Researcher: Which surface does this nanobody cover on the target, a TfoX N-terminal domain-containing protein from Acidihalobacter?

The target sequence is MAKPHPDSEFVAYVLELMQPLGPVRARRMFGGHGLFLDDRMFALIVHGTLYLKTDDQNRKAFERHGLPPFSYTARNRVVSIAYHQAPEDSLEDADAMRAWAQSARAASLRAAR

The starting nanobody is QVQLQESGGGLVQAGGSLRLSCTVSGRTDGTYLMGWFRQAAGKGREFVAAMNRNGDKTYHTDSVKGRFTISKDSAKNTMYLQMNSLKPEDTAVYYCAHIYLDDDDGVVTLKYNWGQGTQVTVSS

A model of the two together, with the target as the first chain:
């Protein structure tokens, strides 16, 4: 019998907080979960940490809060992607989560163009 | 199948306290949270608090932080919501919930098993 993913409790909690956004789904990805709305990824959970999609329009809000991008090593290099750690208060309050997650969804929609 | 039975609701004066209980029976394999939700008259059901399976991580909505505490007694398969400093706006039907992930071919969604609810009424 397969063991649950170690992030599964956190994924459940984040999905609960995100219910006001609509039918958010998680998809298992290598090492974590991608979070999708309307088949567009706007968030990522890896090793118990939530990351939200950023772009040139919203990145400074994350940087002002000292929220680093998700990074990983590929081919002996550190690669950072446009997903920044969510602020702690977004994990404590559904209204805060809605505001930060909507910013990420807007960035995801801009990227698809 | 998970079965949930709430108790401990009632009428209380503002500023008072109540402790709600949720007895959990049935199969509780896998990953889940246990939670409390509430529904005031004419409103949708809203999240109040949750805890992980082990009870060592807890979450509370901002309006109840510092006043409500979720906990469990593993020996009794019972989860509690201690409600202190109650206000009239806390008046609602309170529901215990088993919150779990449904994984269908790599697509993960949130699912719930609900209790029947217990009324909490806070008078002025």
């Amino acid at each position: 019998m397969a063991k649950p993913h170690p992030d599964s409790e956190f994924v459940a909690y984040v999905l609960e907080l995100m219910q006001p956004l609509g039918p958010v789904r998680a998809r298992r990805m290598f090492g974590g979960h991608g979070l999708f709305l309307d088949d567009r990824m706007f968030a990522l959970i890896v090793h118990g940490t939530l990351y939200l999609k950023t772009d040139d329009q919203n990145r400074k809000a994350f940087e002002r809060h000292g929220l680093p991008p998700f990074s990983y090593t590929a081919r002996n290099r550190v690669v950072s992607i446009a997903y920044h750690q969510a602020p702690e208060d977004s994990l404590e309050d559904a209204d805060a989560m809605r505001a930060w997650a909507q910013s990420a969804r807007a960035a995801s929609l801009r990227a698809a163009r | 199948q998970v079965q949930l039975q709430e108790s401990g609701g009632g009428l209380v004066q503002a500023g008072g306290s109540l402790r709600l209980s949720c007895t959990v029976s049935g199969r509780t394999d896998g990953t889940y949270l246990m939670g409390w939700f509430r529904q005031a008259a004419g409103k949708g059901r809203e999240f109040v608090a949750a805890m992980n399976r082990n009870g060592d991580k807890t979450y509370h909505t901002d309006s109840v932080k510092g006043r409500f505490t979720i906990s469990k007694d593993s020996a009794k398969n019972t989860m509690y919501l201690q409600m202190n400093s109650l206000k009239p706006e806390d008046t609602a039907v309170y529901y215990c919930a088993h919150i779990y992930l449904d994984d269908d071919d790599g697509v993960v969604t949130l699912k719930y098993n609900w209790g029947q609810g217990t009324q909490v009424t806070v008078s002025s």

Modeller: It covers one face of a target helix, from S8 to E16, the neighbouring strand from R25 to R28, and a patch around E92. Numbering is sequential along each chain, with no antibody scheme. The structures are computed, and every shift in binding reflects how a prediction model rates the interface, with nothing measured.

Researcher: The first trial changes the binder's CDR3 with I99R. The isoleucine has no stable contact with the target. What happens?

Modeller: Predicted affinity is much lower, and no reliable pose emerges. Target E16 is nearby, but a long, charged side chain may be hard to accommodate at the base of this loop.

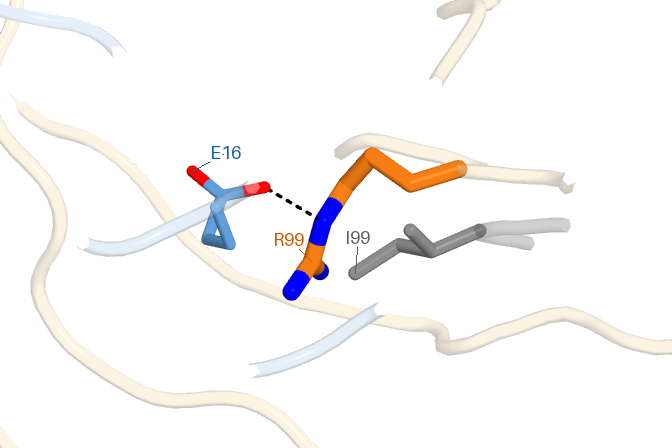
The binder's I99R near target E16, with the old side chain gray, the new one orange and target residues blue. The close-ups each come from a single predicted structure, whose polar contacts are dashed; the text counts only contacts that most of the models share.

Researcher: What about V107W with Y112D, both in CDR3? V107 rests against target R25, while Y112 lies against target E16 and hydrogen-bonds to it.

Modeller: The pair is strongly disfavored by the calculation, and the binder cannot be placed with confidence. Aspartate would bring a negative charge toward E16, and tryptophan adds considerable bulk, so either could be responsible.

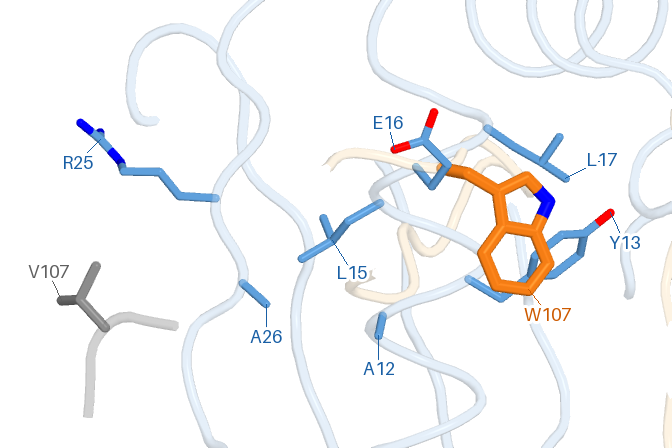
V107W with the variant overlaid on the earlier pose, showing target residues including E16, R25 and A26.

Researcher: In CDR1, Y32T replaces a tyrosine that only grazes target E9.

Modeller: That is predicted to be neutral, so the starting design remains the incumbent. T32 sits against target S8, E9 and A12, while binder T31 loses its contact with E9. The gain and loss may offset each other.

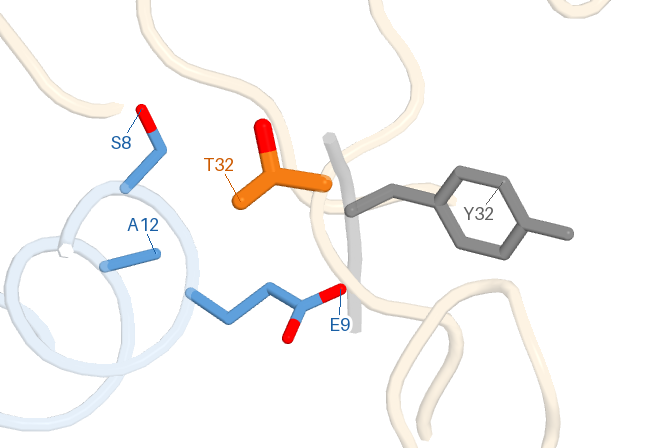
Y32T with target S8, E9 and A12.

Researcher: How does Y112M fare, replacing the ring and hydroxyl that meet target E16?

Modeller: It is a far poorer predicted binder, with no dependable pose. Methionine can neither donate the hydrogen bond nor present a flat ring, and either loss could matter.

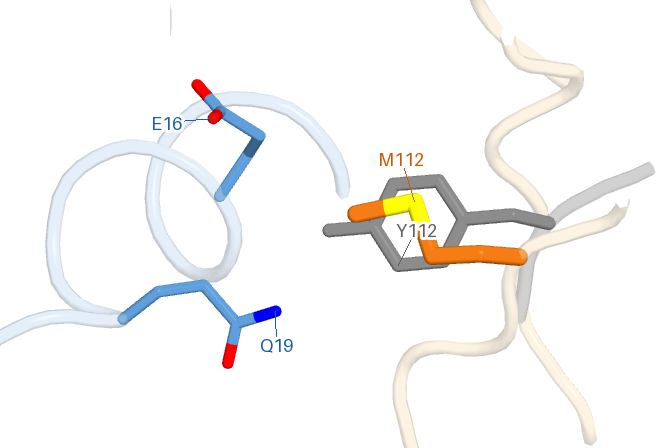
Y112M near target E16 and Q19.

Researcher: Next come G30R in CDR1 and I99L in CDR3. Neither original residue touches the target consistently.

Modeller: Predicted affinity is higher, and this variant becomes the incumbent. L99 now reaches target E16, while R30 has no lasting contact. Leucine may fit the loop base better while keeping it nonpolar, but the credit cannot be divided between the two changes.

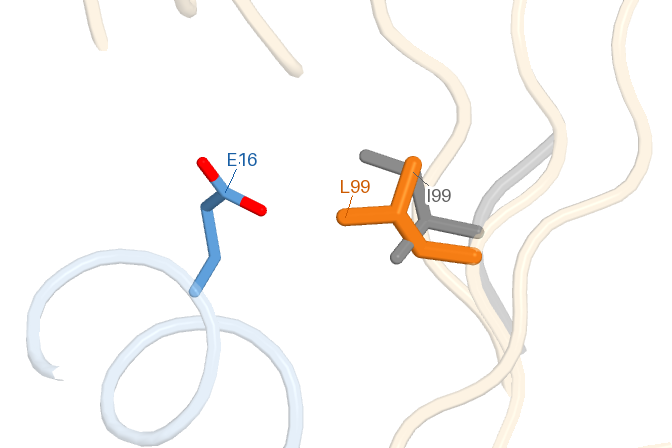
I99L beside target E16.

Researcher: On that incumbent, what does T31M do? This CDR1 threonine lies against target S8.

Modeller: The calculation rates the two about equally, and the change is not kept. M31 makes no persistent contact, which suggests that the touch on S8 contributes little.

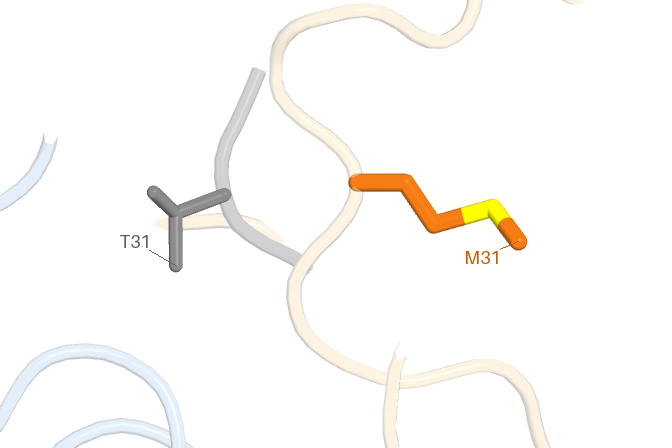
T31M with the old binder overlaid on the new pose and no target residue close enough to draw.

Researcher: And V107I? In the incumbent, the valine just brushes target R25, A26 and R27.

Modeller: Predicted affinity is essentially unchanged, so valine stays. Isoleucine settles against R25, but an extra methyl group beside a flexible arginine probably buries little surface.

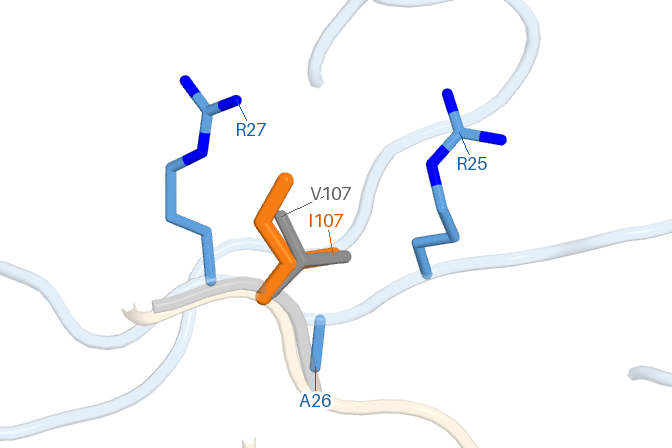
V107I alongside target R25, A26 and R27.

Researcher: Y32T comes up again, now with R30 and L99 present. The tyrosine still only skims target E9.

Modeller: This time it is predicted to be beneficial, and it joins the incumbent. T32 again meets target S8, E9 and A12. Binder L33 gains contact with E9, while L99 loses its contact with E16. The smaller side chain may let CDR1 settle against the helix, though the contacts do not clearly explain why the background matters.

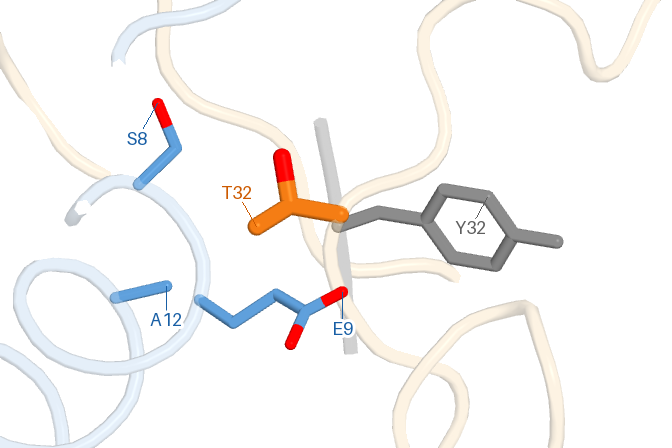
Y32T next to target S8, E9 and A12.

Researcher: Consider L101V with Y112R in CDR3. L101 covers target S8, V11 and A12, and Y112 still presses on and hydrogen-bonds to target E16.

Modeller: That variant is markedly inferior by the score. R112 forms a salt bridge with E16, but V101 retains only A12. Along the strand, binder G106 gains a backbone hydrogen bond to target R28 and binder V108 meets target H33, while binder V107 leaves R25. The new contacts apparently cannot make up for the shorter side chain at 101, the missing tyrosine, or both.

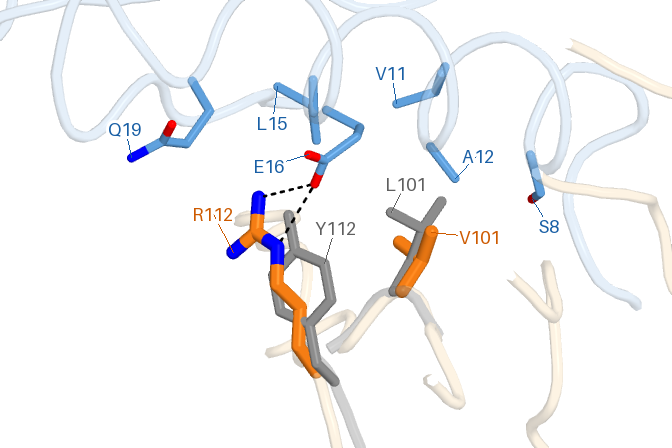
L101V and Y112R with target residues including S8, V11, A12 and E16.

Researcher: What about L33Y in CDR1? The leucine nestles against target E9, A12 and Y13.

Modeller: It is predicted to be highly deleterious, and the model finds no convincing pose. Leucine sits close to the helix here, so a larger, rigid ring with a polar tip probably does not fit.

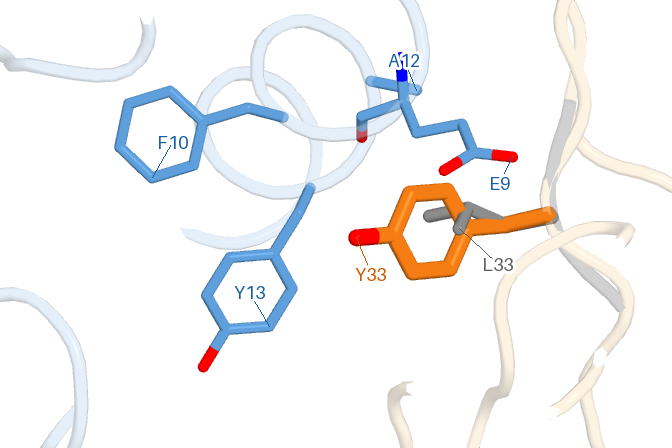
L33Y among target E9, F10, A12 and Y13.

Researcher: Y112F keeps the ring that lies against target E16 and removes the hydroxyl that bonds to it. What follows?

Modeller: Predicted affinity is far lower. F112 makes only glancing contact with E16, and a new hydrogen bond from the backbone of binder R53 to target E9 does not compensate. This isolates the hydroxyl, which seems to hold the ring against the glutamate. Every replacement tried at 112 lacks that group.

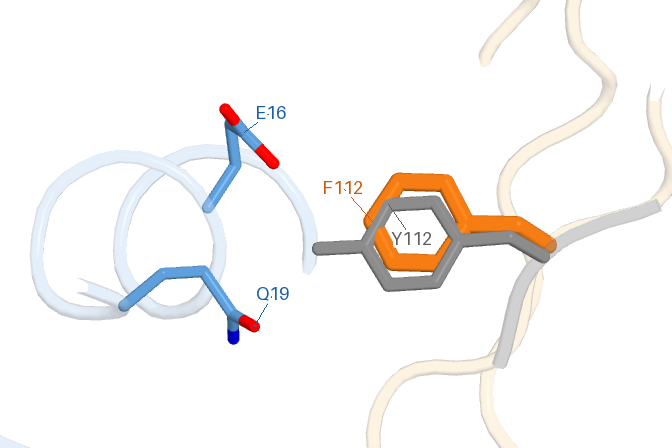
Y112F beside target E16 and Q19.

Researcher: Then there is D105E with V108N in CDR3. D105 has no regular target contact. V108 leans on target A26, and their backbones share a hydrogen bond.

Modeller: The pair is predicted to be neutral and is not carried forward. E105 also makes no lasting contact, and N108 preserves both interactions with A26. A bond between backbones can plausibly survive a switch to a polar side chain.

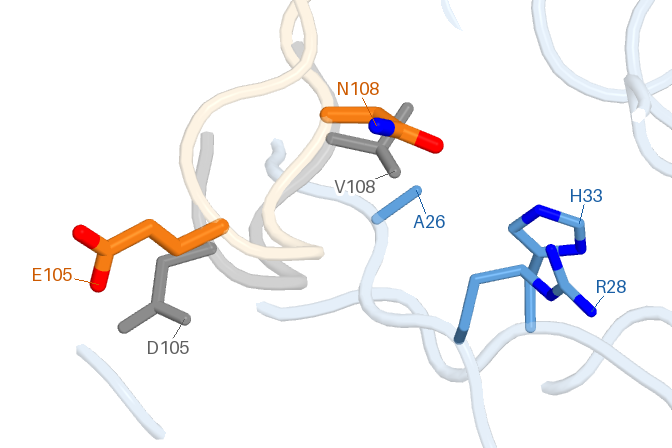
V108N and D105E with target A26, R28 and H33.

Researcher: How about Y59F with L101Q? Y59, in CDR2, rests on target Y13, and L101 spans target S8, V11 and A12.

Modeller: Together they make a much poorer predicted binder. F59 contacts target F10 and Y13, while Q101 trades leucine's packing for hydrogen bonds to the side chain and backbone of S8. Binder K57 gains a salt bridge to target E9 and binder K65 packs against target E92, but binder T32 loses S8. Giving up nonpolar cover over V11 and A12 is a plausible cost, as with L101V, though neither change at 101 appears alone.

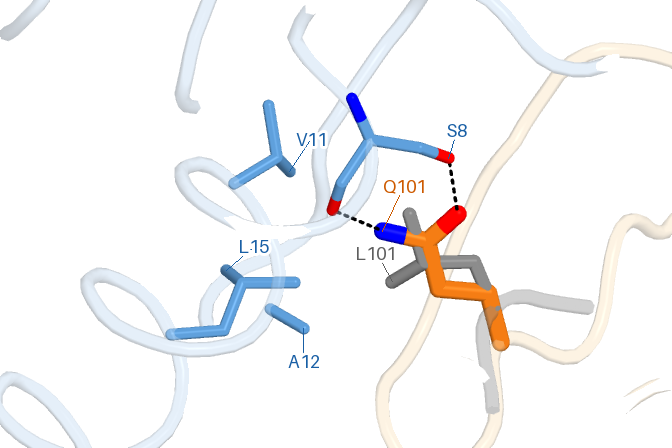
L101Q with target S8, V11, A12 and L15.

Researcher: What do T32V and L99P do? T32 touches target S8, E9 and A12, while L99 now has no steady contact.

Modeller: The calculation heavily disfavors them and yields no trustworthy pose. Proline removes a backbone hydrogen-bond donor and could distort the base of CDR3. Valine keeps threonine's shape but lacks its hydroxyl, so it may share the blame.

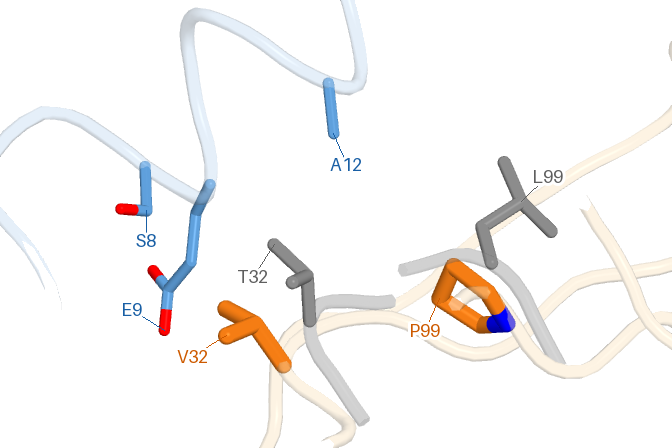
T32V and L99P with the variant overlaid on the earlier pose, showing target S8, E9 and A12.

Researcher: And V108I, at the valine that contacts target A26 and pairs with its backbone?

Modeller: It is superior by the score and becomes the incumbent. I108 makes the same contacts, so they do not explain the gain. Asparagine also preserves them, with no benefit in its paired trial. Isoleucine may simply fill the space better while retaining a branched shape suited to strand pairing.

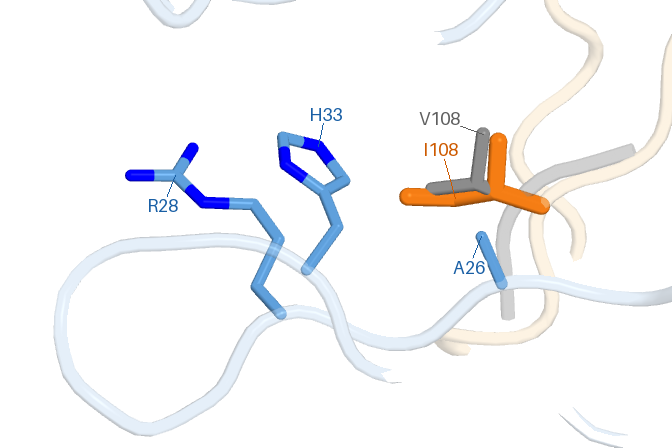
V108I near target A26, R28 and H33.

Researcher: With I108 in place, what does V107I do? The valine lies against target R25.

Modeller: Predicted affinity stays about level, and the incumbent stands. I107 touches both R25 and R27 of the target, but as before, extra contact with these flexible side chains seems to add little.

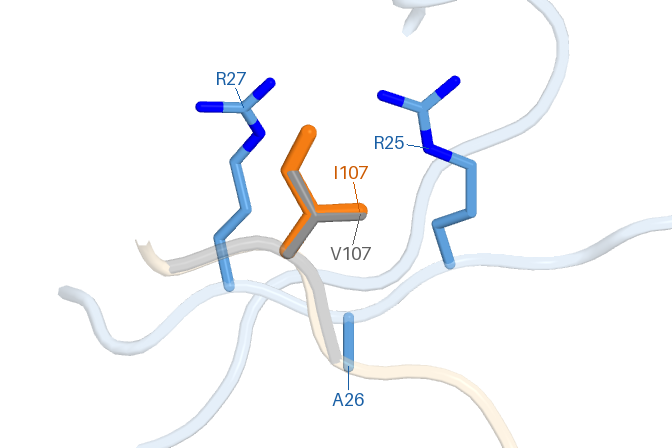
V107I beside target R25, A26 and R27.

Researcher: Which design comes out best overall?

Modeller: The one carrying G30R, Y32T, I99L and V108I. It has a confidently modelled interface and much higher predicted affinity than the start.

Its sequence is QVQLQESGGGLVQAGGSLRLSCTVSGRTDRTTLMGWFRQAAGKGREFVAAMNRNGDKTYHTDSVKGRFTISKDSAKNTMYLQMNSLKPEDTAVYYCAHLYLDDDDGVITLKYNWGQGTQVTVSS

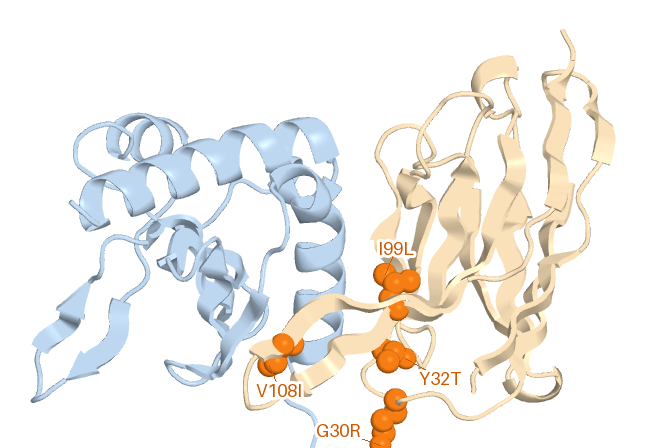
The final complex, with the target pale blue, the binder pale orange and side chains that differ from the start as orange spheres.

Researcher: So what does this target want from a binder?

Modeller: The predictions favor close, mostly nonpolar cover of the helix around target A12, supplied by binder L33, L101 and L110. At target E16, they favor tyrosine at 112 with its hydroxyl, flanked by binder F37 and F47. Along the strand, they favor backbone pairing with target A26, with isoleucine the best residue tried at 108. Binder N52 hydrogen-bonds to target E9, Y59 rests on target Y13 and K65 forms a salt bridge with target E92, although no trial isolates these contributions.

Threonine at 32 is favored once R30 and L99 are present, even though it is not among the final model's main contacts. Positions 31 and 107 tolerate methionine and isoleucine, respectively, without gain. The predictions argue against replacing Y112, putting a bulky ring at 33 or placing arginine at 99. Less certainly, because the changes come in pairs, they also argue against proline at 99 and a shorter or polar side chain at 101.